The starting design was a 121-residue nanobody (VHH), modelled against a phosphomevalonate dehydratase small subunit-like domain-containing protein from Alphaproteobacteria. Its CDR1 and CDR2 loops sat mainly on a helical stretch of the target, while CDR3 reached across to the neighbouring loops. Every structure and outcome here is a computed prediction, with no experimental measurement behind it.

Target sequence: MRWQGEVLCEGRAKGEVLRIDAPLSFWGGVDPATSRVVLAGHPQYGVLIKGKIVVLHELIGSSSSSAVLLELIYRDVSPLALILGQRDAILPMGVVVARQMGWSTPPVLLVPDPQFASGVVLSIDRDGGIST

Starting nanobody: EVQLVESGGGLVQAGGFLRLSCELRGSTLSKYYIAWFRQAPGKEREFVAGMMILPYYAEFVKGRFTISRDNAKSTVYLQMSSLKPEDTAIYFCARGESPGVKFAPETFDYWGRGTQVTVSS

A model of the two together, with the target as the first chain:
């Protein structure tokens, strides 16, 4: 099956989906040192995001979320890619800054109402093509 | 042995400025989170500002404080402006390997003794 996302940050990725439906802000919800979800009571509490294609169905906006993502990239424990269910300018800025620093960065795509389930393996192309 | 030494506290009038310093001895700043916390009488210790690569601020700061660092001096600064009586507290510097949930104090393993900031009306 194939889908087309809007490219916010280009790149390639192939990996396992981690779907996050419950609201999560990277500021306060993800520990950049461990790459784990740390929001108590969240369905994904304790789950490692490093190396996953993270699908965020609903975003909680916070200016500090971009700094958390930047530090995940710096520590080489970032998601393999991000698929956002809603348009957001804040979280992708962490990738933009990391690219300016010359670091290896994940792609970020916008897919409204994304249907990808955890555990599915996806391939992401630079043009925003997504396939199984 | 890792030690954190705060300085720069004092008495200042509302609207005034202070610059706090935190010197980290026995360690480098690299790859550690350095954070300022404060504790007013009868209140719990609360996060003020912290950094490793980029600065993070508590919501109450609202642009009034700036955290910065000088790697050559192993020193982290808190530049405080537009000070209010509500900012009166002991200010602590801390080092940790992880900020946890929004710079939770529990994740910081080394603490300074604190420096008193008093803002008069």
């Amino acid at each position: 099956m194939r889908w087309q996302g809007e490219v916010l940050c280009e790149g390639r990725a192939k990996g396992e989906v981690l779907r996050i439906d419950a609201p999560l802000s990277f500021w306060g919800g993800v520990d950049p040192a461990t790459s784990r979800v740390v929001l108590a009571g969240h369905p994904q509490y304790g789950v490692l995001i490093k190396g996953k294609i993270v699908v965020l169905h609903e975003l909680i906006g916070s200016s500090s979320s971009s700094a958390v993502l930047l530090e995940l990239i710096y520590r080489d424990v970032s998601p393999l890619a991000l698929i956002l269910g809603q348009r957001d300018a804040i979280l992708p800025m962490g990738v933009v800054v990391a690219r300016q620093m010359g670091w290896s960065t994940p792609p970020v795509l916008l897919v409204p109402d994304p249907q990808f389930a955890s555990g599915v393996v996806l391939s992401i192309d630079r043009d925003g093509g997504i396939s199984t | 042995e890792v030690q954190l030494v705060e300085s720069g506290g004092g008495l200042v009038q509302a609207g005034g400025f202070l610059r706090l310093s935190c010197e980290l001895r026995g360690s480098t700043l690299s790859k550690y989170y350095i954070a300022w916390f404060r504790q007013a009488p009868g209140k719990e210790r609360e996060f003020v500002a912290g950094m490793m690569i980029l600065p993070y601020y508590a919501e109450f700061v609202k642009g009034r404080f700036t955290i910065s660092r000088d790697n050559a001096k192993s020193t982290v600064y808190l530049q405080m402006s537009s000070l209010k009586p509500e900012d009166t507290a002991i200010y602590f510097c801390a080092r940790g390997e992880s900020p946890g949930v929004k710079f939770a104090p529990e994740t910081f393993d080394y603490w300074g003794r604190g420096t008193q900031v008093t803002v008069s009306s």

Residues are numbered sequentially along each chain, not by an antibody scheme. The binder's Y56 nestled among target W27, S64, A67, V68 and E71, hydrogen bonding to E71 and the backbone of A67. Binder Y33 also hydrogen bonded to E71, while K31, M52, I53 and L54 lined the helical surface. In CDR3, S98 hydrogen bonded to target D31, P99 rested on P32, and V101, K102 and F103 together covered target W27, G28 and V38.

The first variant combined S98Y and V101D, and in predicted binding it was a large step backward from the start. Binder S98 had bonded to target D31, and V101 had touched G28 and V38, but the variant could not be placed reliably. A bulky ring or a charge replacing a nonpolar contact could each have been responsible.

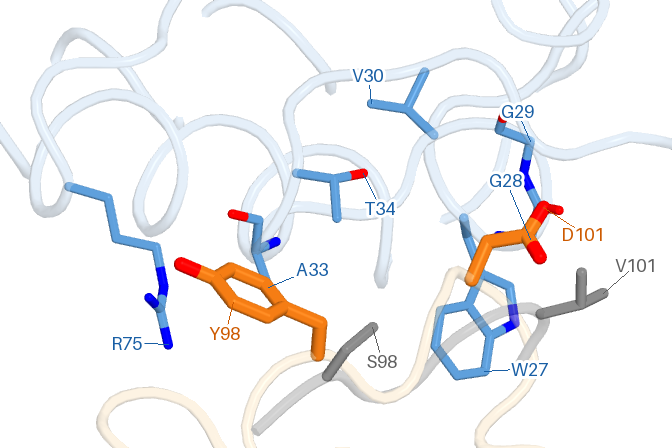
S98Y and V101D laid onto the earlier pose, with old side chains gray, new ones orange and target residues, including W27, G28 and A33, blue. In every panel, a dashed line is a polar contact in that particular model; the description keeps to bonds found in a majority of the models.

Given I53H and K102Y, predicted binding dropped sharply. Binder I53 had lain against target E71 and Y74, and K102 against W27 and G28. No convincing arrangement emerged afterward. Rigid rings may have fitted these sites poorly, though neither change was tested alone.

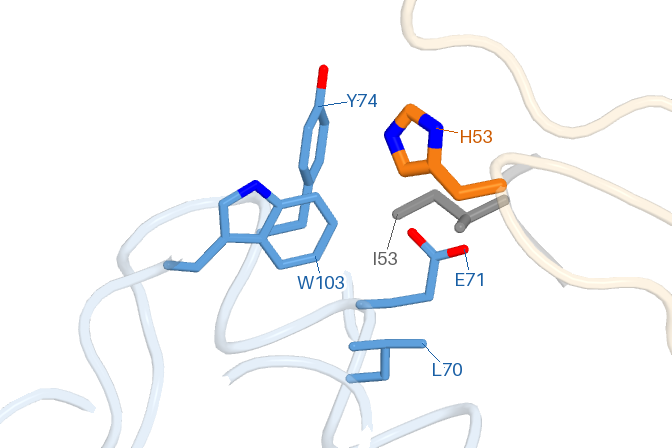
I53H beside target L70, E71, Y74 and W103.

Under K31H and S98G, the modelled interface became much weaker. Binder K31 had leaned on target Y74 and made a backbone hydrogen bond with R75, while S98 had reached D31. Histidine is shorter than lysine and glycine loosens a loop, but without a dependable structure the cause remained open.

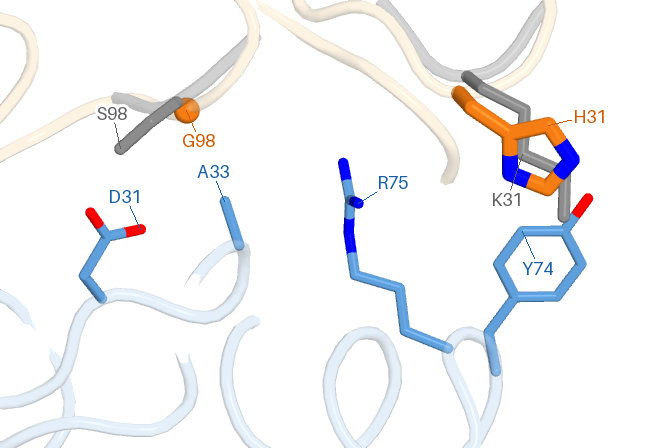
K31H and S98G near target D31, A33, Y74 and R75.

With P99I, predicted affinity rose, and this variant became the current lead. Isoleucine kept proline's contact with target P32, and both I99 and its binder neighbour G100 gained backbone hydrogen bonds to target D31. Proline lacks a backbone NH and restricts loop shape, so replacing it plausibly let CDR3 offer its backbone to the aspartate. That apparently outweighed losing the bond from S98 to D31 and the contact of Y56 with target S64.

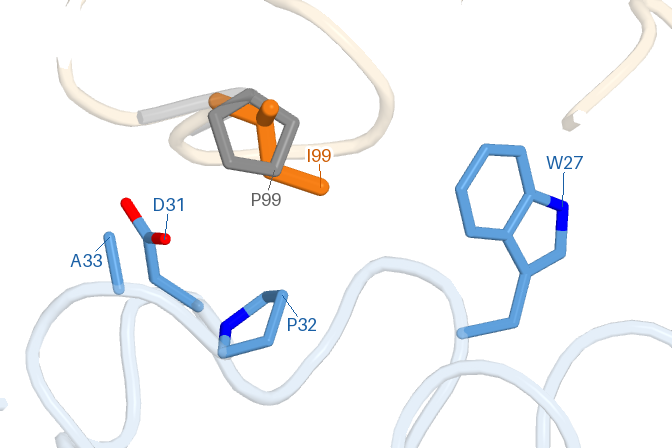
P99I with target W27, D31, P32 and A33.

When M52F and V101A were added, the nanobody was predicted to bind better, and both joined P99I in the current lead. Just beforehand, binder M52 had touched target Y74 and R75; phenylalanine reached E71 as well. An aromatic ring offers a broad surface to tyrosine and arginine, which may explain the gain. Meanwhile, A101 only grazed target G28 and V38, where valine had packed. The credit could not be divided between the two changes.

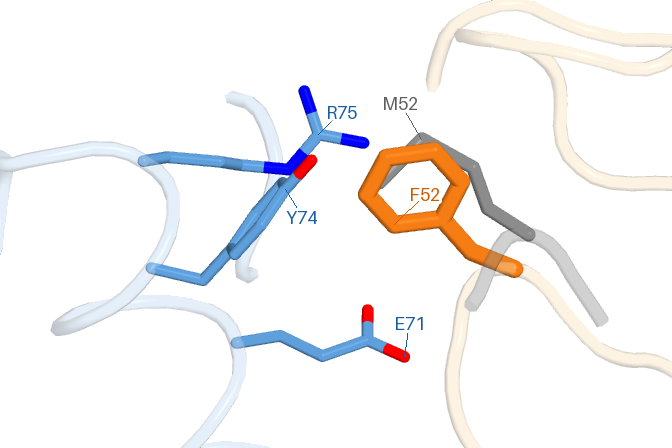
M52F beside target E71, Y74 and R75.

For Y56H with K102R, computed binding deteriorated severely relative to the current lead, and the nanobody found no settled position. Binder Y56 had spanned target W27 and the helical surface, bonding to A67 and E71, and a shorter histidine might not reach the same partners. Arginine kept the charge of K102 but could also have disturbed its fit against target W27 and G28.

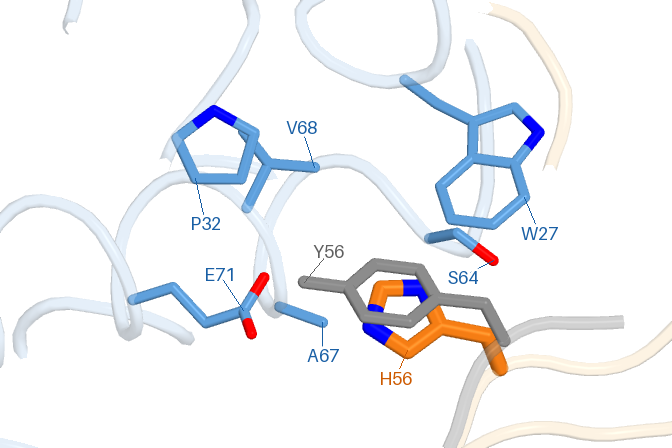
Y56H among target W27, A67, V68 and E71.

Y33F with G100D was a major setback in predicted binding and left no trustworthy model of the complex. In the current lead, binder Y33 packed against and hydrogen bonded to both E71 and R75 of the target. Phenylalanine lacks the hydroxyl for such bonds, while G100D put an acid where the backbone had bonded to the acidic target D31. Either could have been costly.

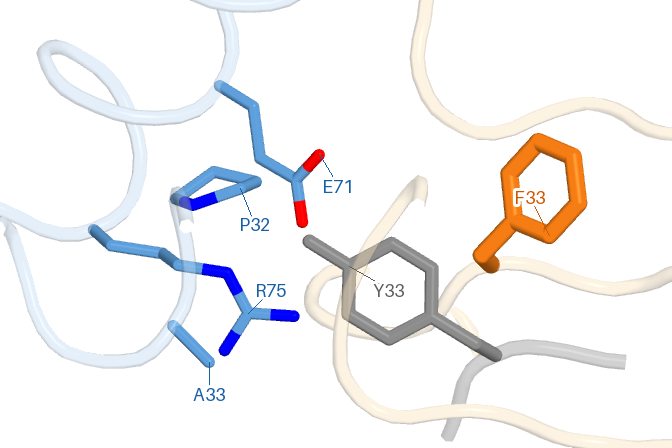
Y33F near target P32, A33, E71 and R75.

Given S98T alone, predicted binding stayed about level, and the current lead was kept. Binder S98 by now only brushed target D31 and A33. Threonine, with its extra methyl group, settled against A33 and T34, but that contact brought no evident benefit.

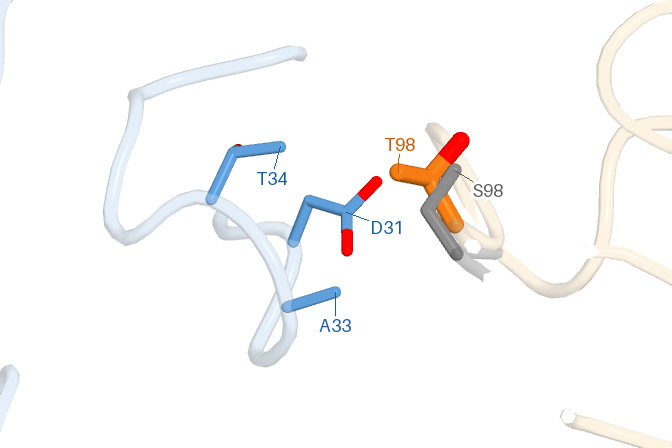
S98T beside target D31, A33 and T34.

Under Y33P, the computed interface became far weaker, with no clear docking position. This single change showed that binder position 33 was sensitive. Proline removed the ring and hydroxyl that had engaged target E71 and R75, although it may also have distorted the nanobody's own backbone.

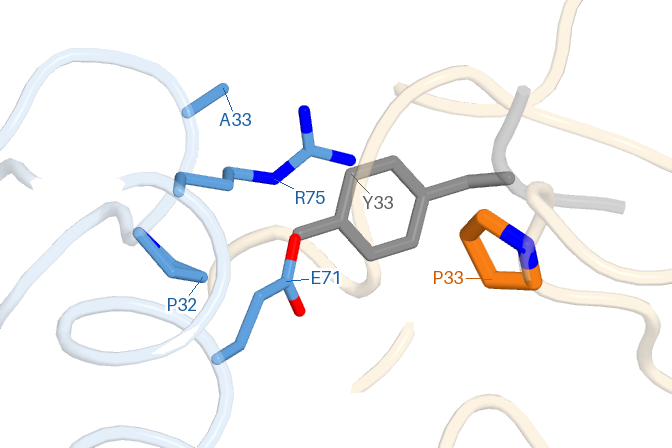
Y33P with target P32, A33, E71 and R75.

With S98A, expected affinity stayed roughly where it was, and the change was not carried forward. Like serine, alanine skimmed target D31 and A33, and it also came close to T34. The serine hydroxyl therefore seemed dispensable in the current lead, where the loop's backbone held D31.

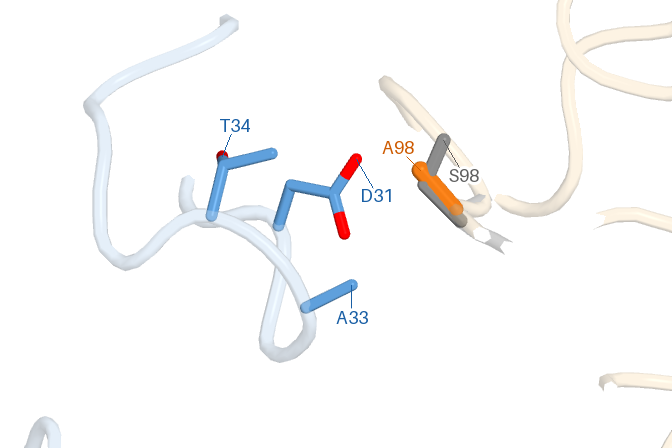
S98A near target D31, A33 and T34.

When F52L and A101F were made, the nanobody was predicted to bind much worse. Leucine scarcely reached target E71 and R75 and lost Y74, all of which F52 had covered. Binder Y33 also stopped packing against R75, and the framework residue F47 lost its contact with target W27. F101 did meet target G28 and L39. The smaller residue at 52 may have left a gap, or the larger one at 101 may have shifted the binder.

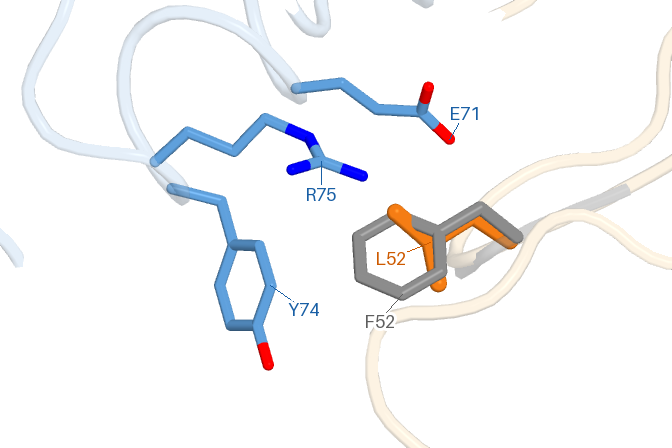
F52L beside target E71, Y74 and R75.

For Y33H with S98V, predicted binding deteriorated greatly, and the new contacts could not be established. Since binder position 98 had accepted threonine, which is shaped much like valine, suspicion fell mainly on Y33H. Histidine can hydrogen bond, but may have been too short to bridge target E71 and R75.

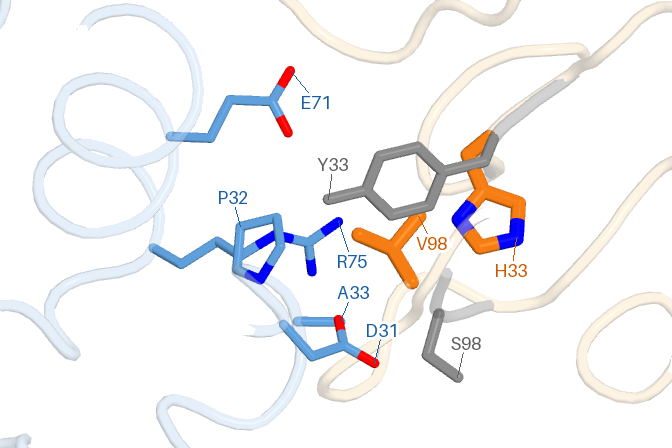
Y33H and S98V laid onto the earlier pose, near target D31, A33, E71 and R75.

In terms of predicted binding, L54I was neither a clear gain nor a clear loss, so leucine stayed. Isoleucine preserved the contacts with target A67 and L70 and added E71. Elsewhere, binder Y33 picked up target A33, while F52 let go of E71. This nonpolar patch appeared to accept either branched side chain.

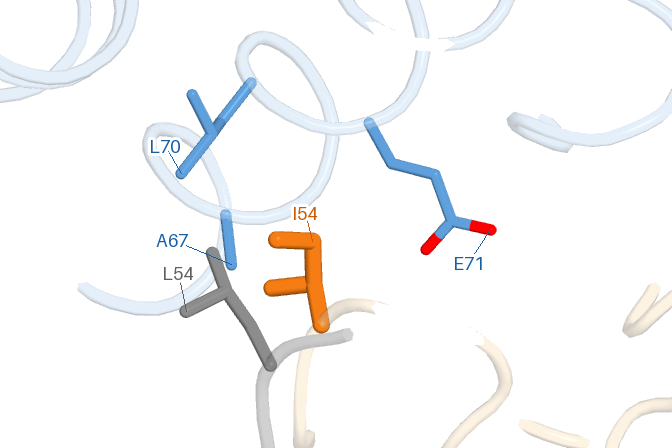
L54I with target A67, L70 and E71.

Given Y33N and Y56T, modelled binding dropped steeply, and no credible placement remained. Both binder tyrosines had packed against target E71 and hydrogen bonded to it. Their replacements were still polar, but probably lacked the reach and surface area to do both jobs.

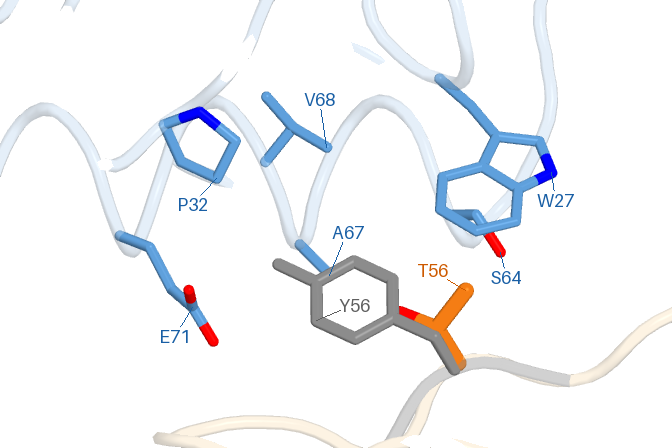
Y56T laid onto the earlier pose, among target W27, A67, V68 and E71.

Under G100E, the predicted interface became much weaker and its geometry uncertain. Binder G100 had made a backbone hydrogen bond to target D31. Glutamate may have repelled that aspartate, crowded the site or disfavoured a backbone shape that glycine adopts easily. The same reasoning could apply to the earlier G100D.

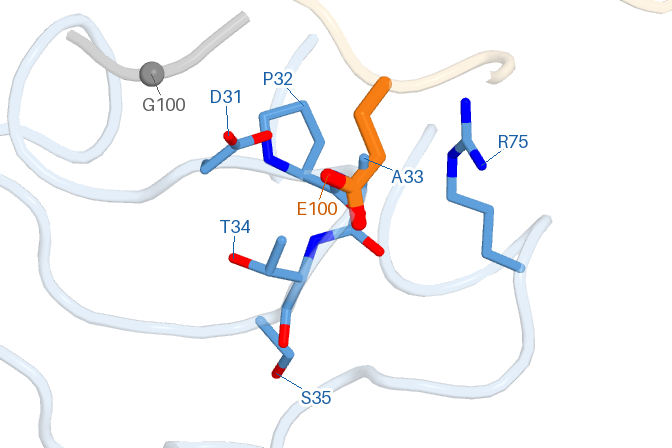
G100E laid onto the earlier pose, near target D31, P32, A33 and T34.

With Y33G and I99A, computed affinity fell a long way, and the complex could not be modelled with confidence. Glycine removed the side chain that had held target E71 and R75, while alanine trimmed the one resting on P32. The result fitted the other changes at binder position 33, though I99A may have contributed.

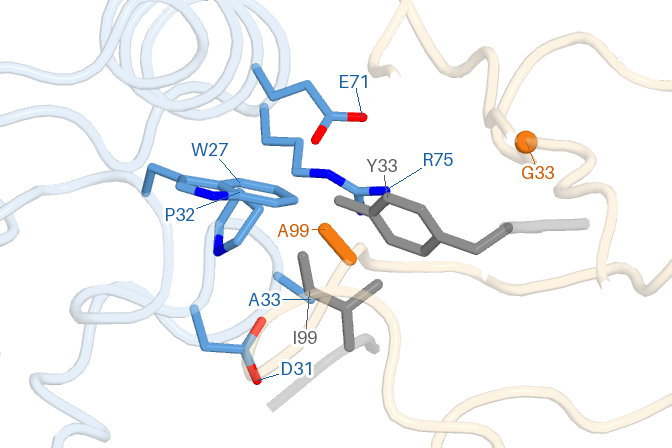
Y33G and I99A with target D31, P32, E71 and R75.

The best design overall carried M52F, P99I and V101A. It was predicted to bind far better than the start, with a confidently modelled interface.

Final nanobody: EVQLVESGGGLVQAGGFLRLSCELRGSTLSKYYIAWFRQAPGKEREFVAGMFILPYYAEFVKGRFTISRDNAKSTVYLQMSSLKPEDTAIYFCARGESIGAKFAPETFDYWGRGTQVTVSS

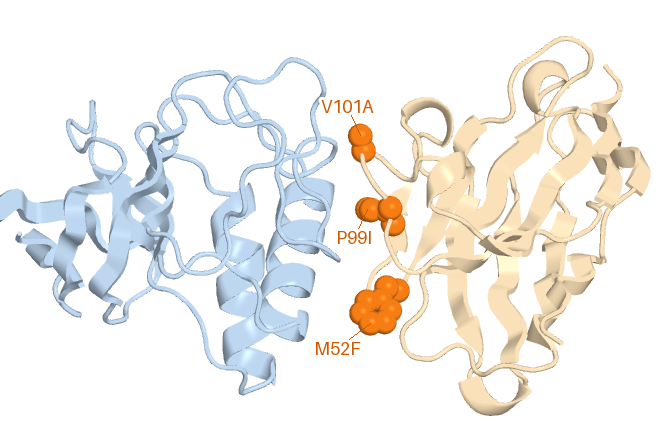
The final complex, with the target pale blue, the binder pale orange and side chains that differ from the start as orange spheres.

On this target's helical surface, the predictions favour aromatic residues: binder Y33 bridging target E71 and R75, Y56 bonding to A67 and E71 while packing against W27, and F52 lying across E71, Y74 and R75. Binder I53 adds contact with Y74, and either leucine or isoleucine at 54 suits A67 and L70. On the target's loops, they favour isoleucine at 99 against P32 and glycine at 100, with both backbones bonding to D31, while binder F47, K102 and F103 gather around W27.

Binder position 98 can be serine, threonine or alanine, and alanine is sufficient at 101. The predictions argue against an acid at 100 and against returning to proline at 99. They also discourage replacing Y33 or Y56, shrinking F52, or putting a bulky or acidic residue at 101, although most of that evidence came from paired changes.